# Shaping an antibody Fv against a bacterial cytoplasmic protein

Our target is a bacterial cytoplasmic protein: MDKNDWRLTNQEKYLFGKTLTLKKFIPTKTDHEHCEFCWQKIVDENHPDIIREAYTTNDEYYWVCPDCYNDFKEMFKWK

We start from this Fv, numbered sequentially along each chain: VH: QVQLQESGGDLVKPGGSLRLSCAASGFTFSDYTMNWVRQAPGKGLEWLSSIDKRSEVINYADSVKGRFTISRDNAKNSLYLQMNSLRAEDTAVYYCARSPTRSRRDITLGYWGQGTLVTVSS VL: QSALTQPPSASGSPGQSVTISCTGTSSNGRFMNYVSWYQQHPGKAPKLMIYEVSNRASGVPDRFSGSKSGNTASLTVSGLQAEDEADYFCSSLAAPNILVFGGGTKLTVL

Modelled complex:
């Protein structure tokens, strides 16, 4: 995986080694989220450009879309 | 309602240091991502830095990286900018700004303070 | 590195329409769906007008509208009024969590 990927900034500081689980986004505290890498919008709506499920931390604070999860899971050692 | 008040702007010499503060009221400060933006006299807006509600996601513009440090104290409803190694080109009005929503990834700047002037001159 | 390009000035007469462009380049071109527009009167803080290309912020009159075509976002001010004379800045992402502004456009009402 290219270390110069445009999606990479400093996410290793808060996402390295985390456990990420695929969950449906539920808009209780926020009305939407974004992937930490590609900025893909994650919202509970049925729309072609929008996803409703993504990988997230146990506290659901950080979200990663399925494509970026697969692209970066080895680099970040996600469990 | 939402109020943001910057303070700490002053006249300083090149190479000096200054700490800016932003006092927040009228909302739950600890729920929101906060930002610093500056504007040199007669010039455009330059985003400088952001900090999420947990102080875990912190980012800087290249122009200030290594010299400026953003921080927050959620118990005091306060945002800070520590500015070191100041240069003449850092002369600007400095604004703090809040996102319009509690989404930590909301990149819009819905609420702004009135700014504090920093002048860097011999 | 990253830039949003705006014309330095624009003008129109009262009642006319004026459009201000904001063109993404290299690293922020992929983020043009997240463009916001800010209005700034002299001596005042900026005010959010439009977010996510076309959504008006609360309290913003509907004569302000936003759109996007390809890599260029546009702010259109219709029914131009004297108080619309101000500087206008677009913004978006240059990278995840990294914000950038365009250089600004001074709108003059003739």
């Amino acid at each position: 995986m290219d270390k110069n990927d445009w999606r990479l900034t400093n996410q290793e500081k808060y996402l390295f080694g985390k456990t990420l689980t695929l969950k449906k986004f539920i808009p209780t505290k926020t009305d939407h989220e974004h992937c930490e890498f590609c900025w893909q919008k994650i919202v509970d709506e049925n729309h072609p450009d929008i996803i409703r499920e993504a990988y997230t931390t146990n506290d659901e604070y950080y979200w990663v879309c399925p494509d970026c999860y697969n692209d970066f899971k080895e680099m970040f050692k996600w469990k | 309602q939402v109020q943001l008040q910057e303070s700490g702007g002053d006249l300083v010499k090149p190479g000096g240091s200054l700490r800016l503060s932003c006092a927040a009221s009228g909302f739950t400060f600890s729920d929101y991502t906060m930002n610093w933006v500056r504007q040199a006299p007669g010039k455009g807006l330059e985003w400088l830095s952001s900090i999420d509600k947990r102080s875990e996601v912190i980012n800087y513009a290249d122009s200030v990286k290594g010299r400026f440090t953003i921080s927050r104290d959620n118990a005091k409803n306060s945002l800070y900018l520590q500015m070191n190694s100041l240069r003449a080109e850092d002369t600007a009005v400095y604004y703090c700004a809040r996102s319009p929503t509690r989404s930590r990834r909301d990149i819009t700047l819905g609420y702004w303070g009135q700014g504090t002037l920093v002048t860097v001159s011999s | 590195q990253s830039a949003l390009t705006q014309p330095p000035s624009a003008s129109g007469s009262p009642g006319q329409s004026v459009t201000i462009s904001c063109t993404g380049t290299s690293s922020n071109g992929r983020f043009m769906n997240y463009v916001s527009w800010y209005q700034q009167h002299p001596g005042k803080a900026p005010k959010l007008m439009i977010y996510e290309v076309s959504n008006r912020a609360s309290g913003v009159p509907d004569r302000f509208s936003g759109s996007k075509s390809g890599n260029t976002a546009s702010l259109t001010v219709s029914g131009l009024q004297a108080e619309d004379e101000a500087d206008y800045f677009c913004s978006s992402l240059a990278a995840p969590n990294i914000l950038v502004f365009g250089g600004g456009t001074k709108l003059t009402v003739l």

Every structure and outcome here comes from computational prediction, with nothing measured at the bench.

## Step 1

We swap light glutamate 52 to isoleucine and light asparagine 97 to serine. The glutamate forms a salt bridge with target Lys41, and the asparagine rests against target Trp39. The calculation disfavors the pair, so the parent sequence stays. Isoleucine finds no lasting partner and serine only grazes the tryptophan, so either loss could be responsible.

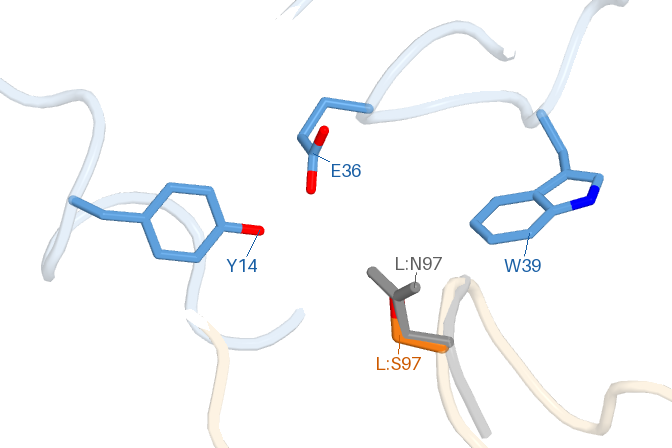
Light asparagine 97 (gray) to serine (orange), with target Tyr14, Glu36 and Trp39 in blue. In every panel, a dashed line is a polar contact in that particular model; the text goes by what most predictions agree on, which may be fewer bonds.

## Step 2

Now take heavy arginine 54 to alanine and light leucine 93 to phenylalanine. The arginine pairs with target Asp59 and lies against target Tyr61, while the leucine touches target Trp39. This is predicted to be harmful, and we drop it. Phenylalanine still meets the tryptophan, but alanine loses the salt bridge and hardly reaches the tyrosine, making it the likelier culprit.

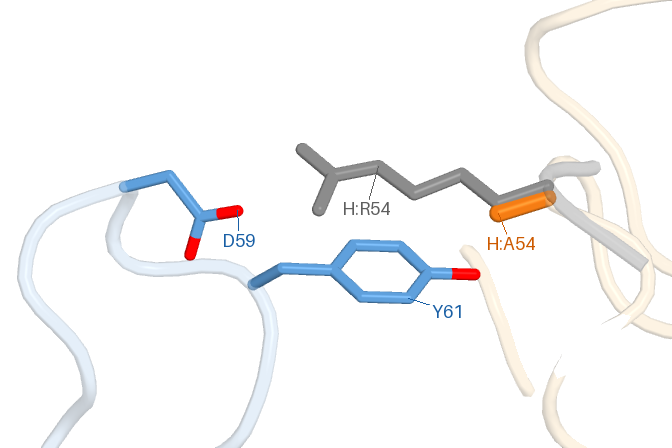
Heavy arginine 54 to alanine, beside target Asp59 and Tyr61.

## Step 3

Consider light arginine 30 to histidine and light alanine 95 to asparagine. The arginine leans on target Trp6, and the alanine brushes target Thr9. The calculation favors this step, and both swaps enter the parent sequence. Their own contacts are unchanged and don't explain why. The benefit may be indirect, since light Pro96 trades its packing against target Trp39 for a backbone hydrogen bond.

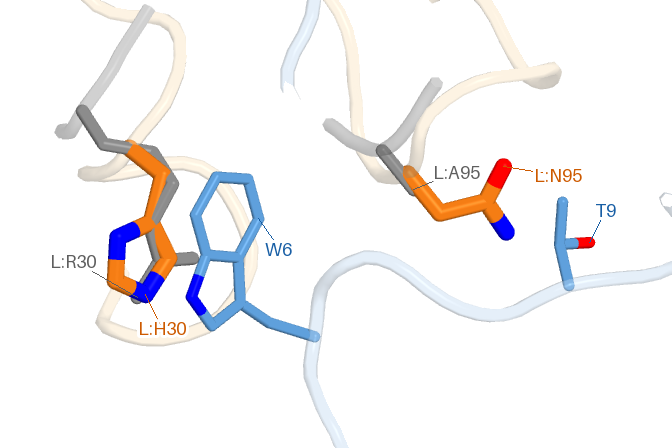
Light arginine 30 to histidine and light alanine 95 to asparagine, near target Trp6 and Thr9.

## Step 4

Next come heavy aspartate 52 to phenylalanine and heavy glutamate 56 to phenylalanine. These acids hydrogen-bond to target Tyr61 and Tyr62, respectively. The result is strongly disfavored, and we keep neither. Both rings settle against target Tyr61, while heavy Lys53 and Val57 lose their contacts. Phenylalanine cannot pair with a hydroxyl as a carboxylate does, and its bulk may also crowd the loop.

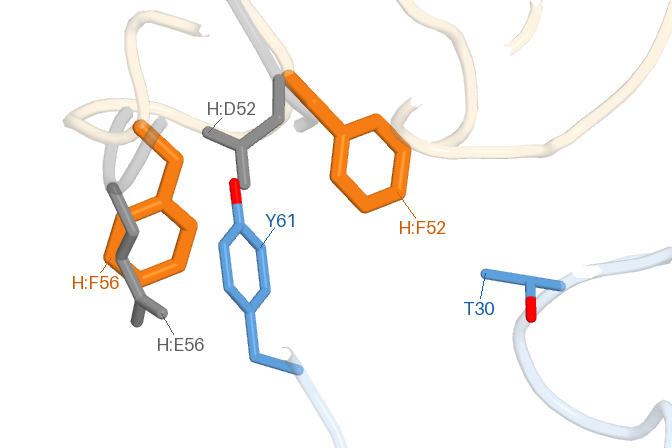
Heavy aspartate 52 and glutamate 56, each to phenylalanine, near target Thr30 and Tyr61, with the old binder laid onto the new pose.

## Step 5

We combine heavy arginine 54 to aspartate, heavy serine 103 to valine, heavy arginine 105 to lysine and light proline 96 to isoleucine. On the target, the first holds Asp59 and Tyr61; the second, His32; the third, His34, Glu36 and Trp39; and the fourth, Arg7, Thr9 and Trp39.

The set is predicted to be very harmful and is discarded. Lysine preserves the salt bridge to target Glu36, but valine and isoleucine offer packing without the old hydrogen bonds. Aspartate also puts a negative charge near target Asp59, so several costs probably add up.

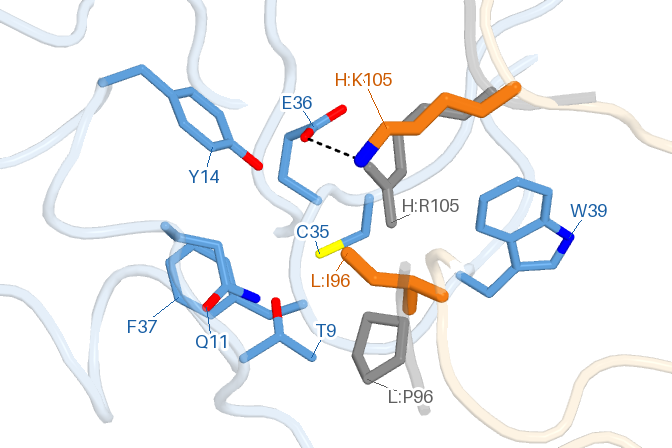
Light proline 96 to isoleucine and heavy arginine 105 to lysine, around target Glu36, Phe37 and Trp39.

## Step 6

Here we swap heavy arginine 105 to glycine, heavy aspartate 106 to glycine, light histidine 30 to arginine and light methionine 32 to glycine. Heavy Arg105 engages target His34, Glu36 and Trp39, and the aspartate skims target His32 and Trp39. The histidine meets target Trp6, while the methionine has no steady partner.

The calculation strongly disfavors this, so the parent sequence stands. The pose shifts, the glycines hold nothing, and light Arg30 lands on target Cys38, Trp39 and Gln40. So much glycine at once may loosen the loops, but we can't blame any single swap.

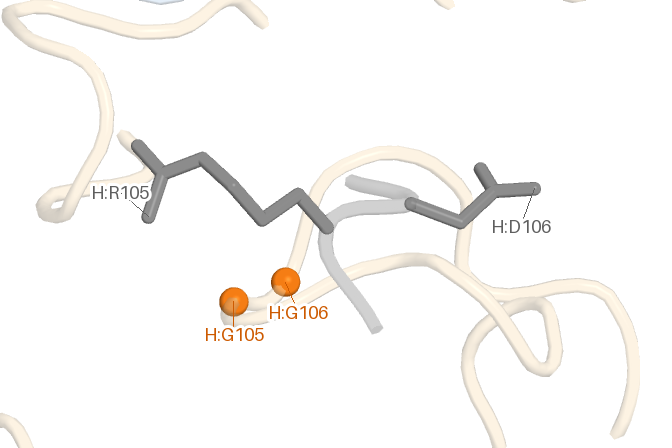
Heavy arginine 105 and aspartate 106, each to glycine, with the old binder laid onto the new pose and no target residue close enough to draw.

## Step 7

What about heavy arginine 54 to asparagine with heavy valine 57 to proline? The arginine holds target Asp59 and Tyr61, and the valine nestles against target Tyr14 and Tyr62. The pair is disfavored and set aside. Asparagine stays with target Tyr61, adding a backbone hydrogen bond, but that apparently cannot repay the lost salt bridge and valine contacts.

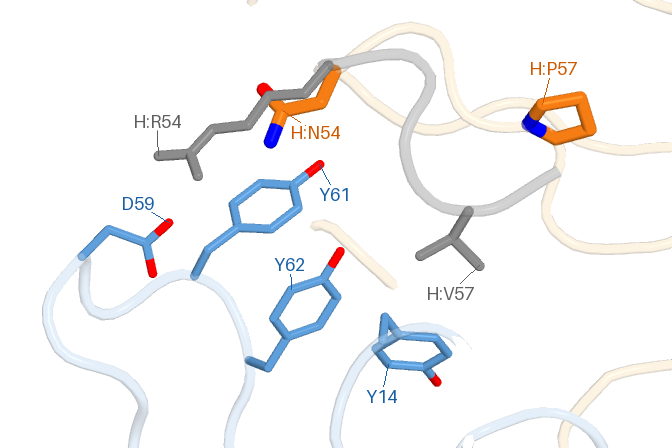
Heavy arginine 54 to asparagine and heavy valine 57 to proline, with target Tyr14, Asp59, Tyr61 and Tyr62.

## Step 8

We try heavy arginine 54 to tyrosine and heavy arginine 102 to glutamate. The former engages target Asp59 and Tyr61, and the latter bonds to the backbone of target Lys29. The predicted harm is large, and neither is kept. Yet tyrosine hydrogen-bonds to target Asp59, and glutamate forms a salt bridge with target Lys29. Perhaps the losses outweigh these gains: the old salt bridge goes, as do hydrogen bonds to target Asn10 and His32.

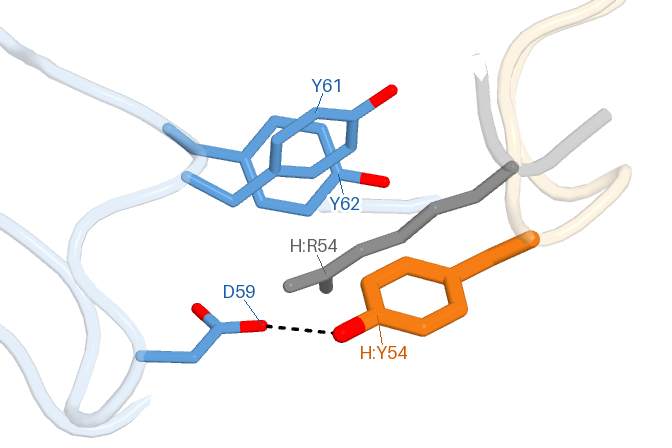
Heavy arginine 54 to tyrosine, beside target Asp59, Tyr61 and Tyr62.

## Step 9

Now we swap heavy arginine 54 to isoleucine and light histidine 30 to isoleucine. The arginine contacts target Asp59 and Tyr61, and the histidine contacts target Trp6. This is disfavored by the calculation, leaving the parent sequence unchanged. Each isoleucine retains its aromatic neighbor, which points to the missing salt bridge as the likely cost.

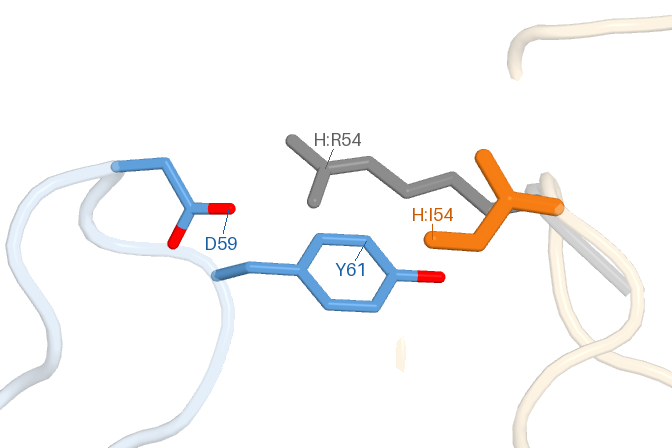
Heavy arginine 54 to isoleucine, with target Asp59 and Tyr61.

## Step 10

Take heavy aspartate 52 to isoleucine, heavy serine 103 to tyrosine, light tyrosine 34 to asparagine and light proline 96 to tyrosine. The old heavy residues hydrogen-bond to target Tyr61 and His32, respectively, and both light residues to target Trp39.

The combination is predicted to be very harmful, and we leave it behind. The pose moves and those bonds disappear, although light Tyr96 gains packing and a backbone bond with target Trp6. Such large changes in shape probably upset the fit.

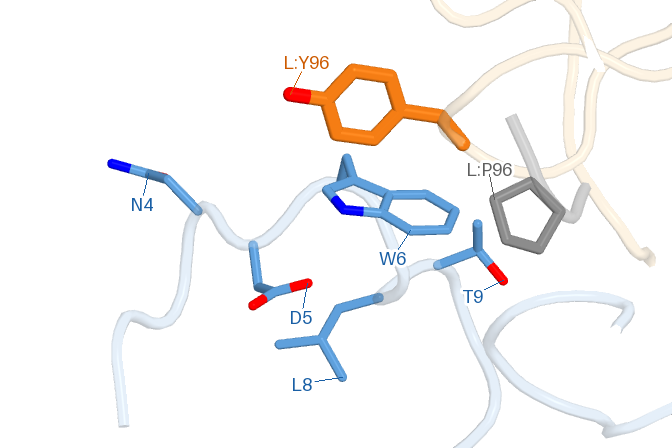
Light proline 96 to tyrosine, near target Trp6, Leu8 and Thr9, with the old binder laid onto the new pose.

## Step 11

We swap heavy threonine 101 to aspartate and heavy arginine 105 to glycine. The threonine touches target His32, while the arginine pairs with target Glu36 and lies along target His34 and Trp39. This is predicted to be helpful, and both join the parent sequence.

Aspartate only grazes target His32, but the glycine backbone bonds to target Trp39, and new backbone bonds reach target Trp6, Thr9 and Asn10. Removing a long side chain may let the loops settle, while heavy Arg104 still pairs with target Glu36. Notice that this same glycine appears in step 6, in different company.

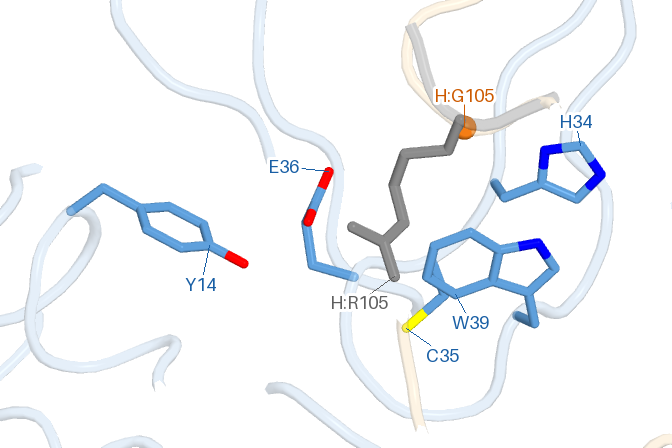
Heavy arginine 105 to glycine, near target His34, Glu36 and Trp39.

## Step 12

Next are heavy aspartate 106 to asparagine and light isoleucine 98 to valine. The aspartate brushes target His32 and His34, and the isoleucine sits against target Thr9. The calculation disfavors the pair, so we discard it. Asparagine has no lasting contact and the shorter valine scarcely reaches the threonine, suggesting that even modest contacts matter.

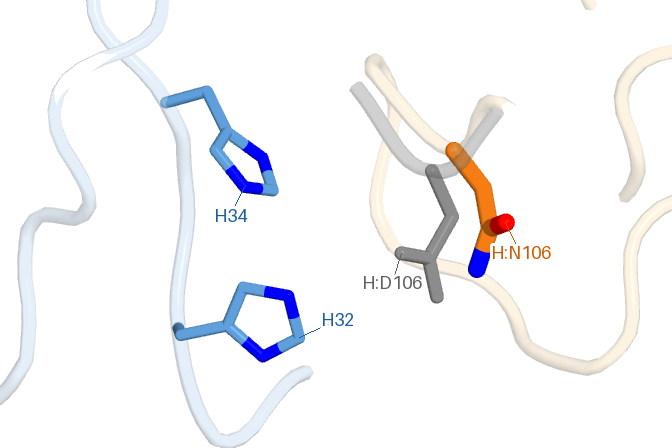
Heavy aspartate 106 to asparagine, near target His32 and His34.

## Step 13

Consider light leucine 93 to isoleucine and light proline 96 to phenylalanine. Both touch target Trp39, and the proline also meets target Arg7 and Phe37 and bonds through its backbone to target Thr9. This step is strongly disfavored and goes no further. Isoleucine keeps its contact, but phenylalanine lies against target Glu36 and Trp39 without the proline's other partners. The compact proline ring may be shaping this loop.

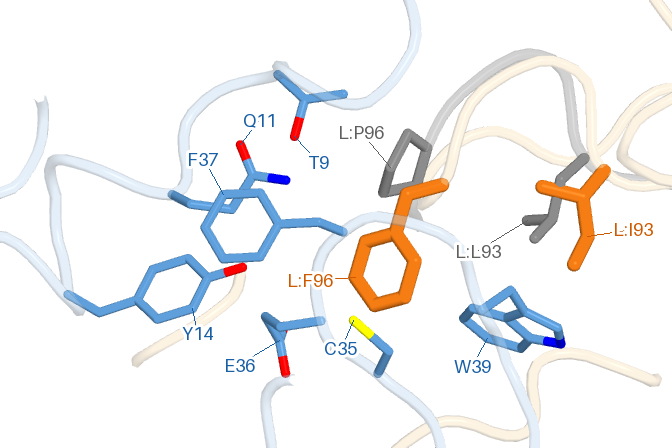
Light proline 96 to phenylalanine and light leucine 93 to isoleucine, around target Thr9, Glu36, Phe37 and Trp39.

## Step 14

We try heavy lysine 53 to proline and light leucine 93 to methionine. The old residues rest on target Tyr61 and Trp39, respectively. The swaps are predicted to be harmless, but with no gain the parent sequence stays. Proline just skims the tyrosine and methionine keeps the tryptophan contact, so both positions seem to allow some latitude.

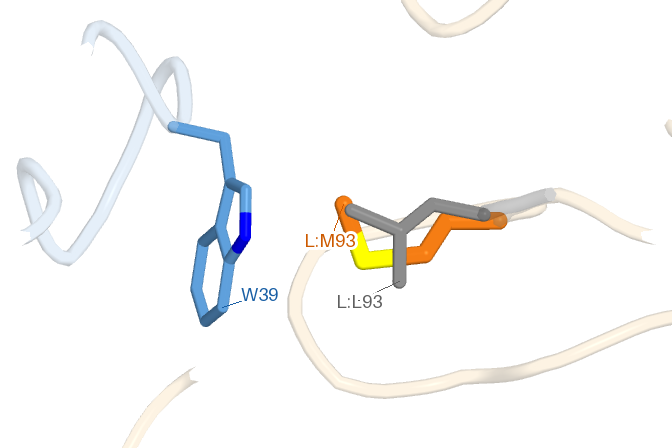
Light leucine 93 to methionine, beside target Trp39.

## Step 15

Now take heavy glutamate 56 to glycine and light phenylalanine 31 to tryptophan. The glutamate hydrogen-bonds to target Tyr62, and the phenylalanine touches target Trp6 and Trp39. The pair is predicted to be harmful and is dropped. The larger ring adds target Cys38, but that probably cannot offset losing the glutamate's bond, along with bonds to target Asn10 and His32.

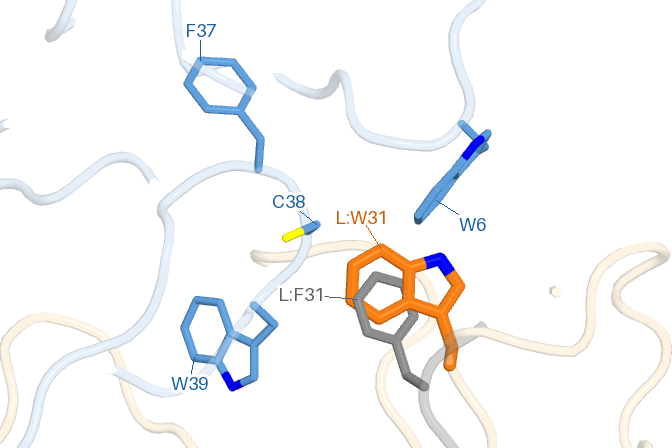
Light phenylalanine 31 to tryptophan, with target Trp6, Phe37, Cys38 and Trp39.

## Step 16

What about heavy isoleucine 58 to valine and heavy arginine 104 to lysine? The isoleucine backbone bonds to target Asn10. The arginine pairs with target Glu36 and contacts target Glu33, Tyr61 and Tyr62. The calculation is indifferent, so we keep the parent sequence. Valine offers the same backbone bond and lysine preserves the salt bridge and tyrosine contacts, which likely explains the tie.

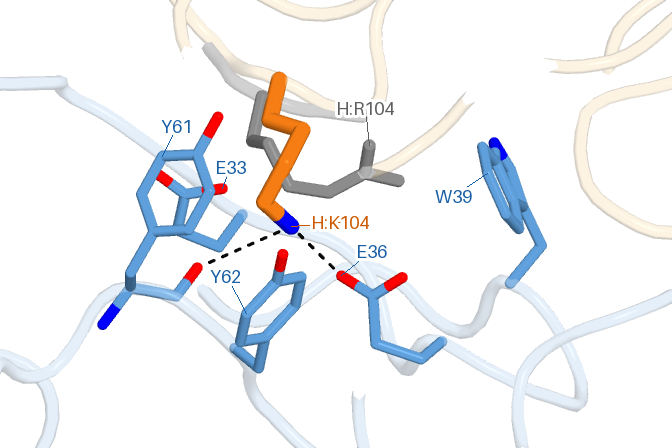
Heavy arginine 104 to lysine, among target Glu33, Glu36, Tyr61 and Tyr62.

## Step 17

We combine heavy lysine 53 to arginine, heavy proline 100 to histidine, heavy arginine 102 to leucine and light leucine 93 to methionine. In order, the old residues touch target Tyr61, have no steady partner, brush target Lys29 and Thr30, and meet target Trp39.

The set is favored by the calculation, and we keep it all. Heavy Arg53 and light Met93 retain the old partners, and heavy His100 finds none. Heavy Leu102 now lies against target Lys29, which gains a salt bridge to heavy Asp31, while heavy Asp101 bonds to target His32. Removing a positive charge beside that lysine plausibly helps, though no swap is tested alone.

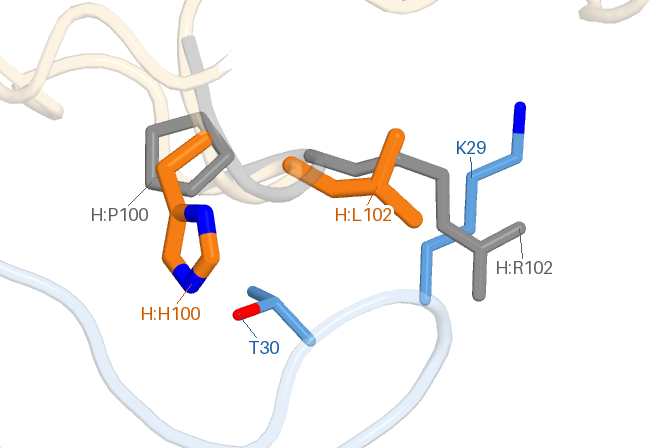
Heavy arginine 102 to leucine and heavy proline 100 to histidine, near target Lys29 and Thr30.

## What this target wants

The best design carries the swaps from steps 3, 11 and 17, and the calculation strongly favors it over the start: VH: QVQLQESGGDLVKPGGSLRLSCAASGFTFSDYTMNWVRQAPGKGLEWLSSIDRRSEVINYADSVKGRFTISRDNAKNSLYLQMNSLRAEDTAVYYCARSHDLSRGDITLGYWGQGTLVTVSS VL: QSALTQPPSASGSPGQSVTISCTGTSSNGHFMNYVSWYQQHPGKAPKLMIYEVSNRASGVPDRFSGSKSGNTASLTVSGLQAEDEADYFCSSMANPNILVFGGGTKLTVL

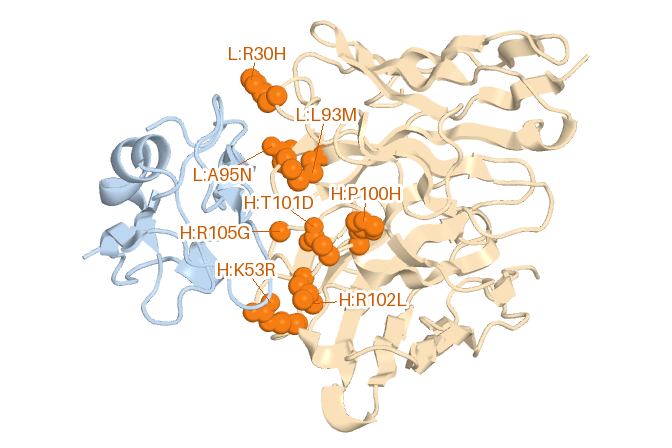
The final complex, with the target pale blue, the binder pale orange and side chains that differ from the start as orange spheres.

Its interface is confidently predicted. Around target Tyr61 and Tyr62, the predictions favor hydrogen-bond acceptors at heavy 52 and 56, a small hydrophobic side chain at heavy 57, and arginine at heavy 54 to pair with target Asp59. Every step replacing that arginine is disfavored, though always alongside other swaps.

They also favor a positive charge at heavy 104 for target Glu36, from either arginine or lysine. Heavy Gly105 fits when paired with heavy Asp101, and target Lys29 appears suited by a hydrophobic neighbor at heavy 102 with an acid nearby.

Around target Trp6 and Trp39, the predictions favor rings at light 30, 31 and 34, leucine or methionine at light 93, and proline at light 96. They argue against combinations that put bulk in place of that proline, strip the polar partners from the target's tyrosines, or introduce several glycines at once.